# Mutations in a minibinder against a Streptococcus pyogenes glutathione binding-like protein

The target was a glutathione binding-like protein from Streptococcus pyogenes, possibly a single domain of it: MAESRFNEIMDFLTGDFPLVFRPMYNPHRYTISQDNQALEKVKQASYKRMDIAMTHLDGLIGESGHVYRDQQTIADAYAYAMALWSQKTPKSYENYPHLAAFMAKMLEM

The site was a mostly helical surface of aromatic, aliphatic and polar side chains. The starting design was an 81-residue minibinder: MPPPTEEEKEELKRAIEEKIEALRRGGKSLEAVQRAVDELKERFAHSPQIKDALDLVFPPVKSPRLLFELFPPMVNFVDIL

Computed backbone of the complex, before any changes:
């Protein structure tokens, strides 16, 4: 049971979550038109999907301050890395209350 | 800023994996882990997008355990660049 839940969390962190960032970093692959307006439209769509993923991550952390239960695991390192990548978006990790508190602790380490 | 080439991304993945292996064999003191990070940043300084990514993911931290644990996530993120 606990191992199955951890695997589900890691699948989210290593698969679904990182892919949401791809159109932001490489929008050229997501539109036939390559003008700035088309590229920006691709990025804007990715920001909406990023908000969904970041909100889910925020909920996984919750008040415990860790991604998996109340224990520091490799999942926390992945969450920290993903949150750092959100700093290039209009709605960075600082806008998600549990994730922001988590990041404040991690950055002091 | 243009995306990095596939060759640059593969080189970055190999470089990160080499650092992981070297740190496993030689120890994960803060000095050793920080040196590995610094060497990656220097090696890829010619690619602005890779350099920015490395600076973003490897901020200054005092914990060698946390700093080392950031290496695998960076491998996963190379494919999104």

All structures were computed, and the effect of each mutation was inferred from the predicted interface rather than measured. Each mutant was compared with the parent sequence, meaning the best design at that point. Residues belong to the binder unless labelled as the target's.

## p.Glu69Gln

The p.Glu69Gln mutation was informative in that it did not move predicted binding. In helix 4, both side chains lay against target Ile74 and Ala77, suggesting that the negative charge mattered little. The parent sequence was kept.

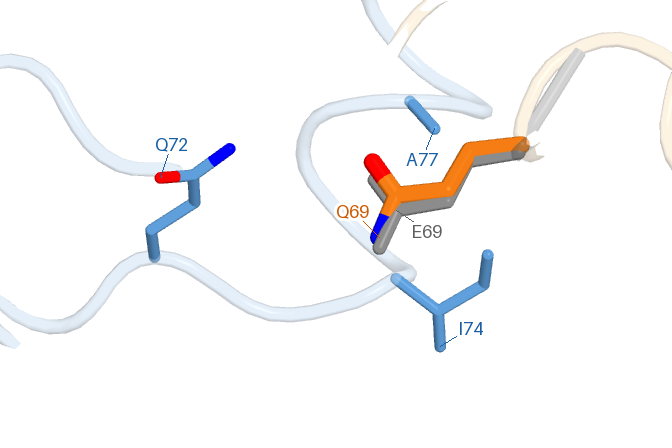
The p.Glu69Gln mutation, old side chain in gray and new in orange, with target Gln72, Ile74 and Ala77 in blue. Throughout, dashed lines are the polar contacts of just the one model drawn; the text follows the consensus of the predictions, so the two can differ.

## p.Ala53Ile + p.Leu70Met + p.Pro73Tyr

For p.Ala53Ile + p.Leu70Met + p.Pro73Tyr, the computed verdict was an impaired binder. Position 53 in helix 3 made no consistent contact either way. In helix 4, Met70 exchanged target Tyr80 for Ala77, while Tyr73 kept target Tyr78 but lost Ala81. The binder shifted on the target, possibly to accommodate the tyrosine ring.

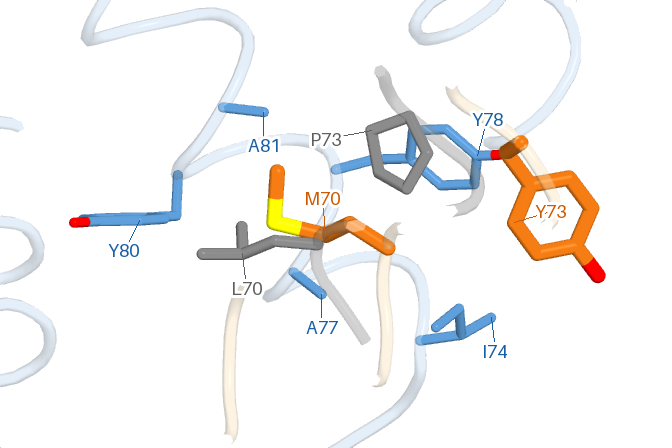
Mutations p.Leu70Met + p.Pro73Tyr with target Ala77, Tyr78, Tyr80 and Ala81.

## p.Pro59Arg + p.Val61Met + p.Glu69Gln

The combination p.Pro59Arg + p.Val61Met + p.Glu69Gln seemed to help predicted binding and became the parent sequence. In the loop before helix 4, position 59 moved from target Leu84 to Leu107. The longer Met61 settled against target Tyr80 and Met109, which valine had only grazed, and Gln69 retained target Ile74. Since p.Glu69Gln alone was neutral, the loop pair probably contributed, although neither was tested separately.

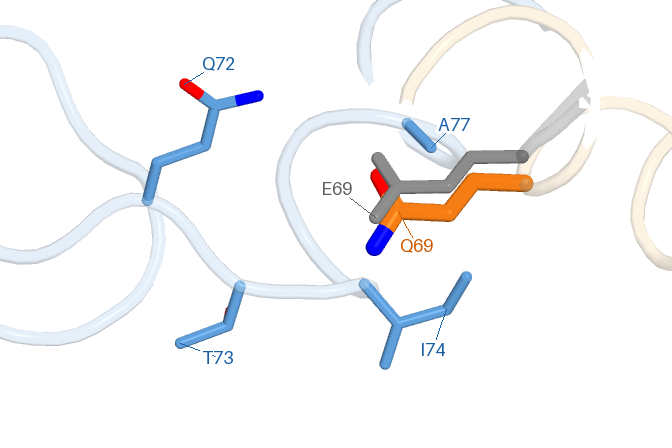
The p.Glu69Gln mutation with target Gln72, Thr73, Ile74 and Ala77.

## p.Lys9Glu + p.Leu70Ala

In the p.Lys9Glu + p.Leu70Ala mutant, the binder's modelled hold was much weaker. In helix 1, Glu9 replaced a like-charge pairing with a salt bridge to target Arg29, but Glu6 lost its own bridge to that residue. Alanine at 70 gave up leucine's contacts with target Ala77 and Tyr80, plausibly the greater cost.

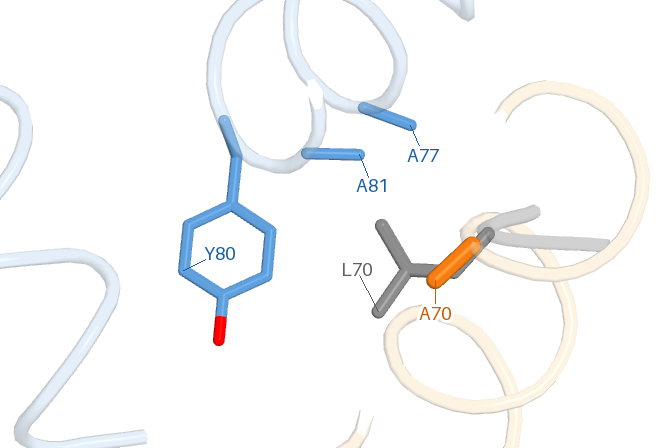
The p.Leu70Ala mutation with target Ala77, Tyr80 and Ala81.

## p.Asn76Arg + p.Ile80Asp

Predicted affinity following p.Asn76Arg + p.Ile80Asp turned out lower. In helix 4, Arg76 preserved a hydrogen bond to the target Thr14 backbone but brought positive charge near target Arg22. Asp80 formed a salt bridge with that arginine while losing isoleucine's contacts with target Pro18, Tyr25 and Trp85. Either the repulsion or the lost hydrophobic packing could have outweighed the bridge.

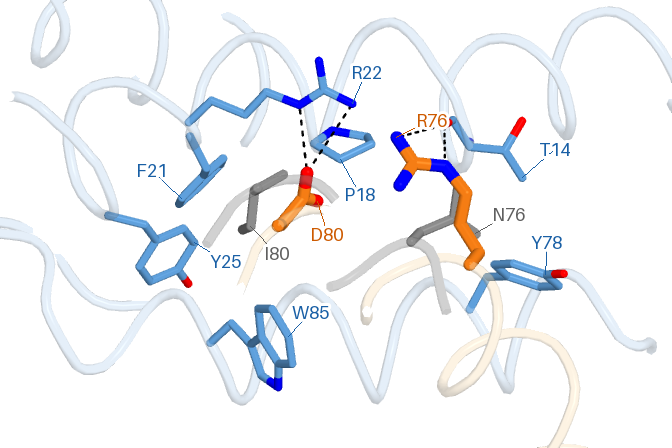
Mutations p.Asn76Arg + p.Ile80Asp with target Thr14, Pro18, Arg22, Tyr25 and Trp85.

## p.Arg59Lys

Under p.Arg59Lys, the modelled interface became neither stronger nor weaker. Lysine rested on target Leu84 instead of Leu107, suggesting that either long, basic side chain suited this loop position. Arginine was retained.

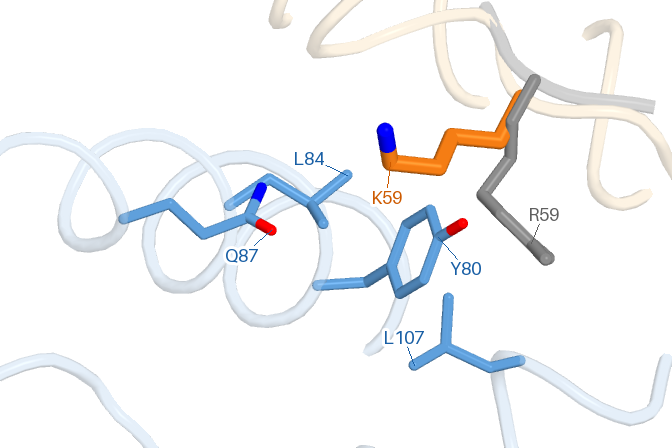
The p.Arg59Lys mutation with target Tyr80, Leu84, Gln87 and Leu107.

## p.Arg59Trp + p.Gln69Phe

The p.Arg59Trp + p.Gln69Phe mutant was informative in that it greatly impaired predicted binding. Trp59 still met target Leu107, and Phe69 added target Ala77 to Ile74, while Leu70 lost its contact with that alanine. The new ring may have competed with Leu70, but these modest changes did not explain so large a decline.

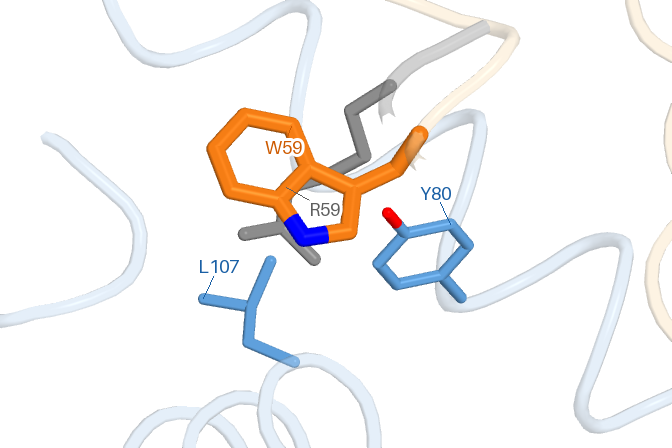
The p.Arg59Trp mutation with target Tyr80 and Leu107.

## p.Pro73Val

For p.Pro73Val, the computed verdict was an improved binder, and the mutation was carried forward. Valine kept target Tyr78 and traded target Ala81 for Ala77. Elsewhere, Ala53 and Met74 gained target Trp85 and Val57 reached target Ala81, although Gln69, Pro72 and Phe77 lost some packing. Proline lacks the backbone NH used in helical hydrogen bonds, so its replacement may have let helix 4 sit better.

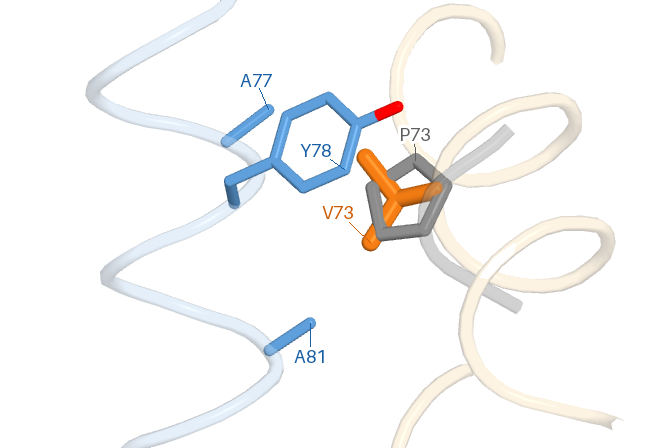
The p.Pro73Val mutation with target Ala77, Tyr78 and Ala81.

## p.Pro3Ala + p.Gln69Ser + p.Val73Ile

The combination p.Pro3Ala + p.Gln69Ser + p.Val73Ile seemed to hurt predicted binding. Position 3, in the N-terminal loop, and position 69 only brushed the target before and after. Ile73 kept target Ala77 and Tyr78, but Val57, Leu70 and Asn76 lost packing nearby, perhaps because the larger side chain held the surfaces apart.

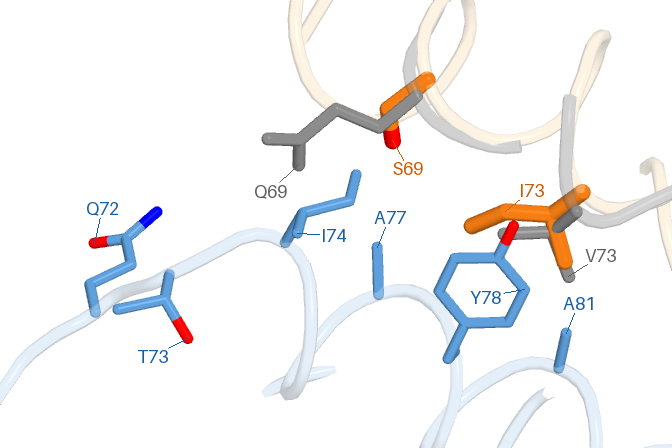
Mutations p.Gln69Ser + p.Val73Ile with target Gln72, Ile74, Ala77 and Tyr78.

## p.Arg65Asn + p.Leu70Trp + p.Asn76Thr

In the p.Arg65Asn + p.Leu70Trp + p.Asn76Thr mutant, the predicted hold was far weaker. Along helix 4, the shorter Asn65 lost a hydrogen bond to target Gln72, and Thr76 bonded to target Tyr78 instead of the Thr14 backbone. Trp70 retained target Ala77 and Tyr80, but its bulk may have displaced Leu66 and Met61, which respectively lost those contacts.

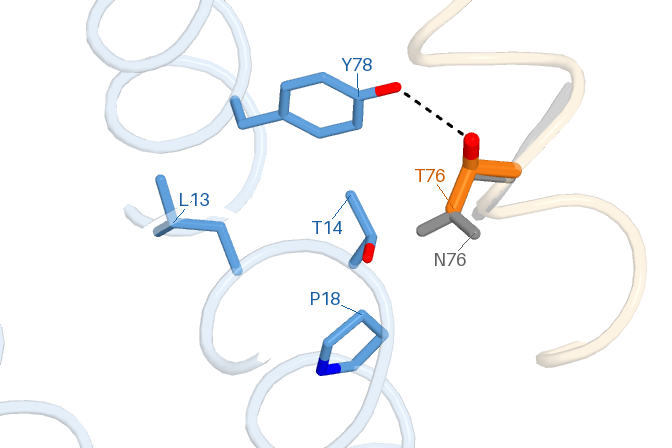
The p.Asn76Thr mutation with target Leu13, Thr14, Pro18 and Tyr78.

## p.Asp52Asn

Computed affinity following p.Asp52Asn was essentially unchanged. Neutralizing this helix 3 residue removed its salt bridge to target Lys88, which therefore appeared dispensable. The parent sequence was kept.

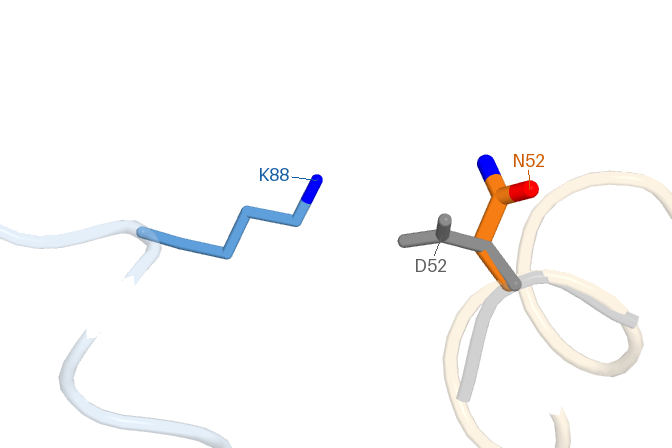
The p.Asp52Asn mutation with target Lys88.

## p.Val57Phe + p.Arg59Met + p.Asn76Val

Under p.Val57Phe + p.Arg59Met + p.Asn76Val, the predicted interface became much weaker. Phe57 in helix 3 met target Ala81 and Trp85, as valine had, and Met59 kept target Leu84 but lost Leu107. Val76 stayed against target Thr14 and Tyr78 without asparagine's hydrogen bond. Crowding at 57 and lost polarity at 59 and 76 were all possible causes.

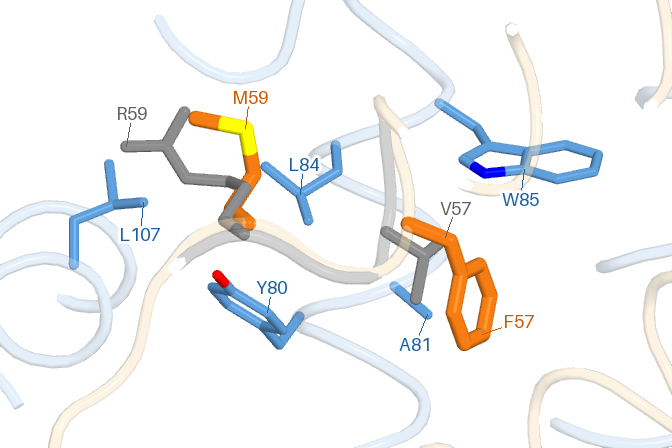
Mutations p.Val57Phe + p.Arg59Met with target Ala81, Leu84, Trp85 and Leu107.

## p.Leu56Tyr + p.Arg59Phe + p.Phe77Tyr

The p.Leu56Tyr + p.Arg59Phe + p.Phe77Tyr mutant merited attention because it sharply impaired modelled binding. Tyr56 in helix 3 and Phe59 both lost target Leu84. In helix 4, Tyr77 preserved the ring's packing against target Pro18, Tyr78, Ala81, Met82 and Trp85 and added hydrogen bonds to the target Leu13 and Tyr78 backbones. These may not have repaid the cost of burying a hydroxyl and uncovering the target leucine.

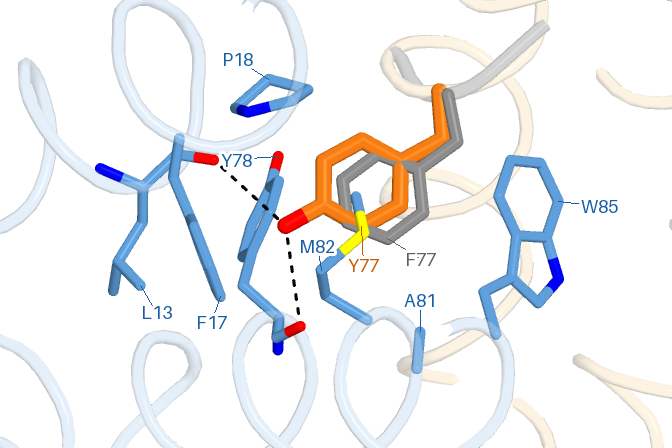
The p.Phe77Tyr mutation with target Leu13, Pro18, Tyr78, Met82 and Trp85.

## p.Lys9Trp + p.Asn76His

For p.Lys9Trp + p.Asn76His, the computed verdict was a severely impaired binder. Trp9 removed the like charge near target Arg29 but found no lasting contact, and His76 reproduced asparagine's interactions with target Thr14 and Tyr78. Ala53, Val57 and Ile80 lost some packing, but contacts at the mutated positions did not explain the decline.

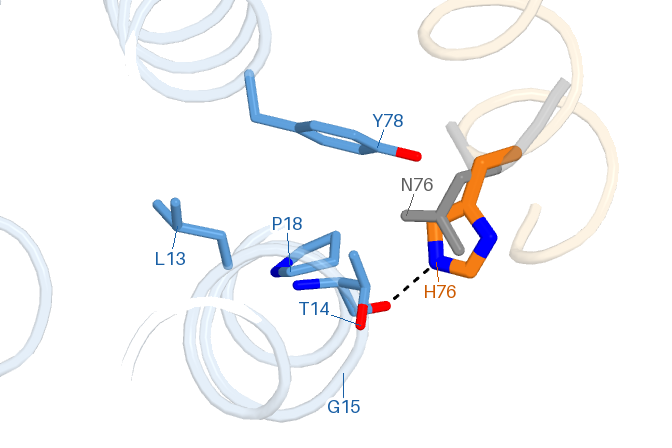
The p.Asn76His mutation with target Thr14, Pro18 and Tyr78.

## p.Val57Thr + p.Asn76Asp

The pair p.Val57Thr + p.Asn76Asp seemed to help predicted binding and entered the parent sequence. Thr57 replaced valine's packing against target Ala81 and Trp85 with a hydrogen bond to that tryptophan. Asp76 bonded to target Tyr78 in place of the Thr14 backbone, and the Asp52 salt bridge lapsed. Both mutations offered a polar partner to a target aromatic residue without adding bulk, a plausible benefit that could not be assigned to either alone.

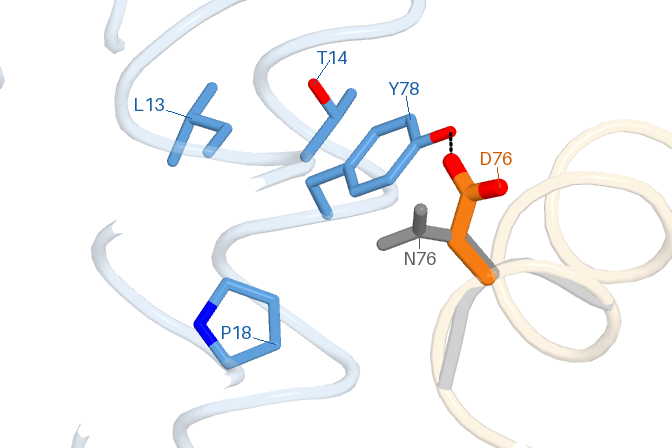
The p.Asn76Asp mutation with target Leu13, Thr14, Pro18 and Tyr78.

## p.Thr57Phe

In the p.Thr57Phe mutant, the modelled hold was far weaker. Phenylalanine touched target Ala81, Leu84 and Trp85 but sacrificed the hydrogen bond to the tryptophan, which also lost contact with Ala53 and Met74. As with the earlier Phe57 mutant, the outcome suggested little room for a ring here.

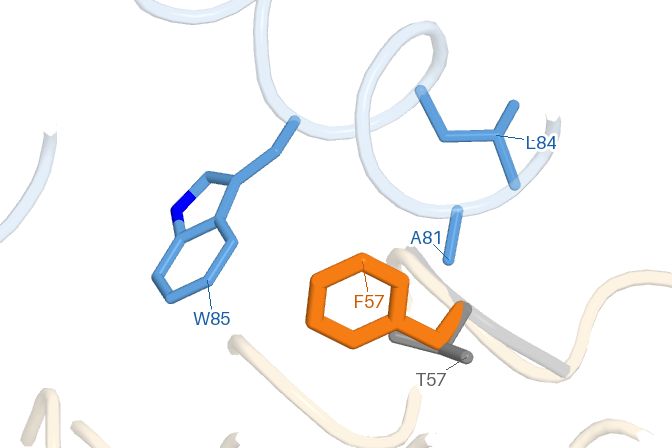
The p.Thr57Phe mutation with target Ala81, Leu84 and Trp85.

## p.Leu56Val + p.Arg59Gly + p.Phe77Arg

Predicted affinity following p.Leu56Val + p.Arg59Gly + p.Phe77Arg turned out much lower. Val56 retained target Leu84 and Trp85, whereas Gly59 lost target Leu84 and Leu107. Backbone hydrogen bonds from Lys62 and Ser63 to target Met109 also disappeared, consistent with a looser loop. Arg77 bonded to the target Leu13 backbone but lost target Ala81 and placed a charge in a hydrophobic pocket, probably at a cost.

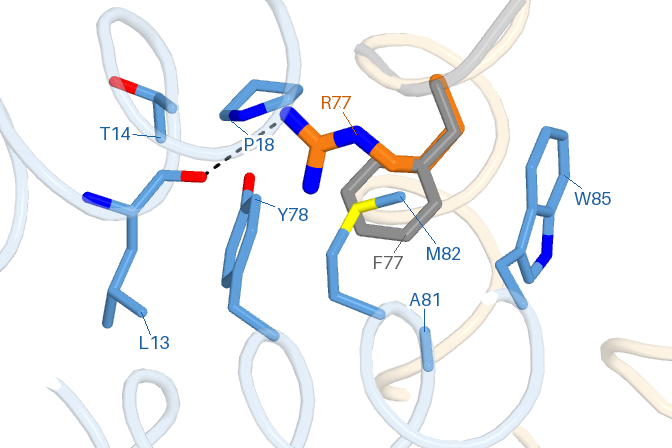
The p.Phe77Arg mutation with target Leu13, Pro18, Tyr78, Ala81, Met82 and Trp85.

## p.Val57Thr + p.Pro59Arg + p.Val61Met + p.Glu69Gln + p.Pro73Val + p.Asn76Asp

The best design carried these six mutations, had a confidently modelled interface and was predicted to bind far better than the starting design: MPPPTEEEKEELKRAIEEKIEALRRGGKSLEAVQRAVDELKERFAHSPQIKDALDLTFRPMKSPRLLFQLFPVMVDFVDIL

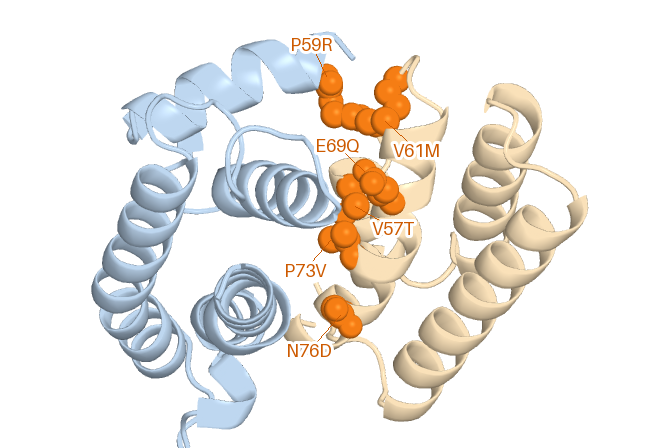
The final complex, with the target in pale blue, the binder in pale orange and side chains that differ from the start as orange spheres.

The predictions favored a hydrophobic face on helix 4, with Leu70 against target Ala77 and Tyr80, compact Val73 against target Ala77 and Tyr78, and Phe77 and Ile80 around target Pro18 and Trp85. Leu56 extended this face over target Leu84. Small polar residues complemented it, with Thr57 bonding to target Trp85 and Asp76 to target Tyr78. The preferred loop had a long, basic residue at 59, methionine at 61 and backbone pairing with target Met109.

The predictions disfavored a ring at 57. They also disfavored combinations that put aromatics at 59 or 73, replaced Leu70, or introduced charge at 77 or 80, although those effects were not isolated. New salt bridges did not rescue mutants that had lost hydrophobic packing.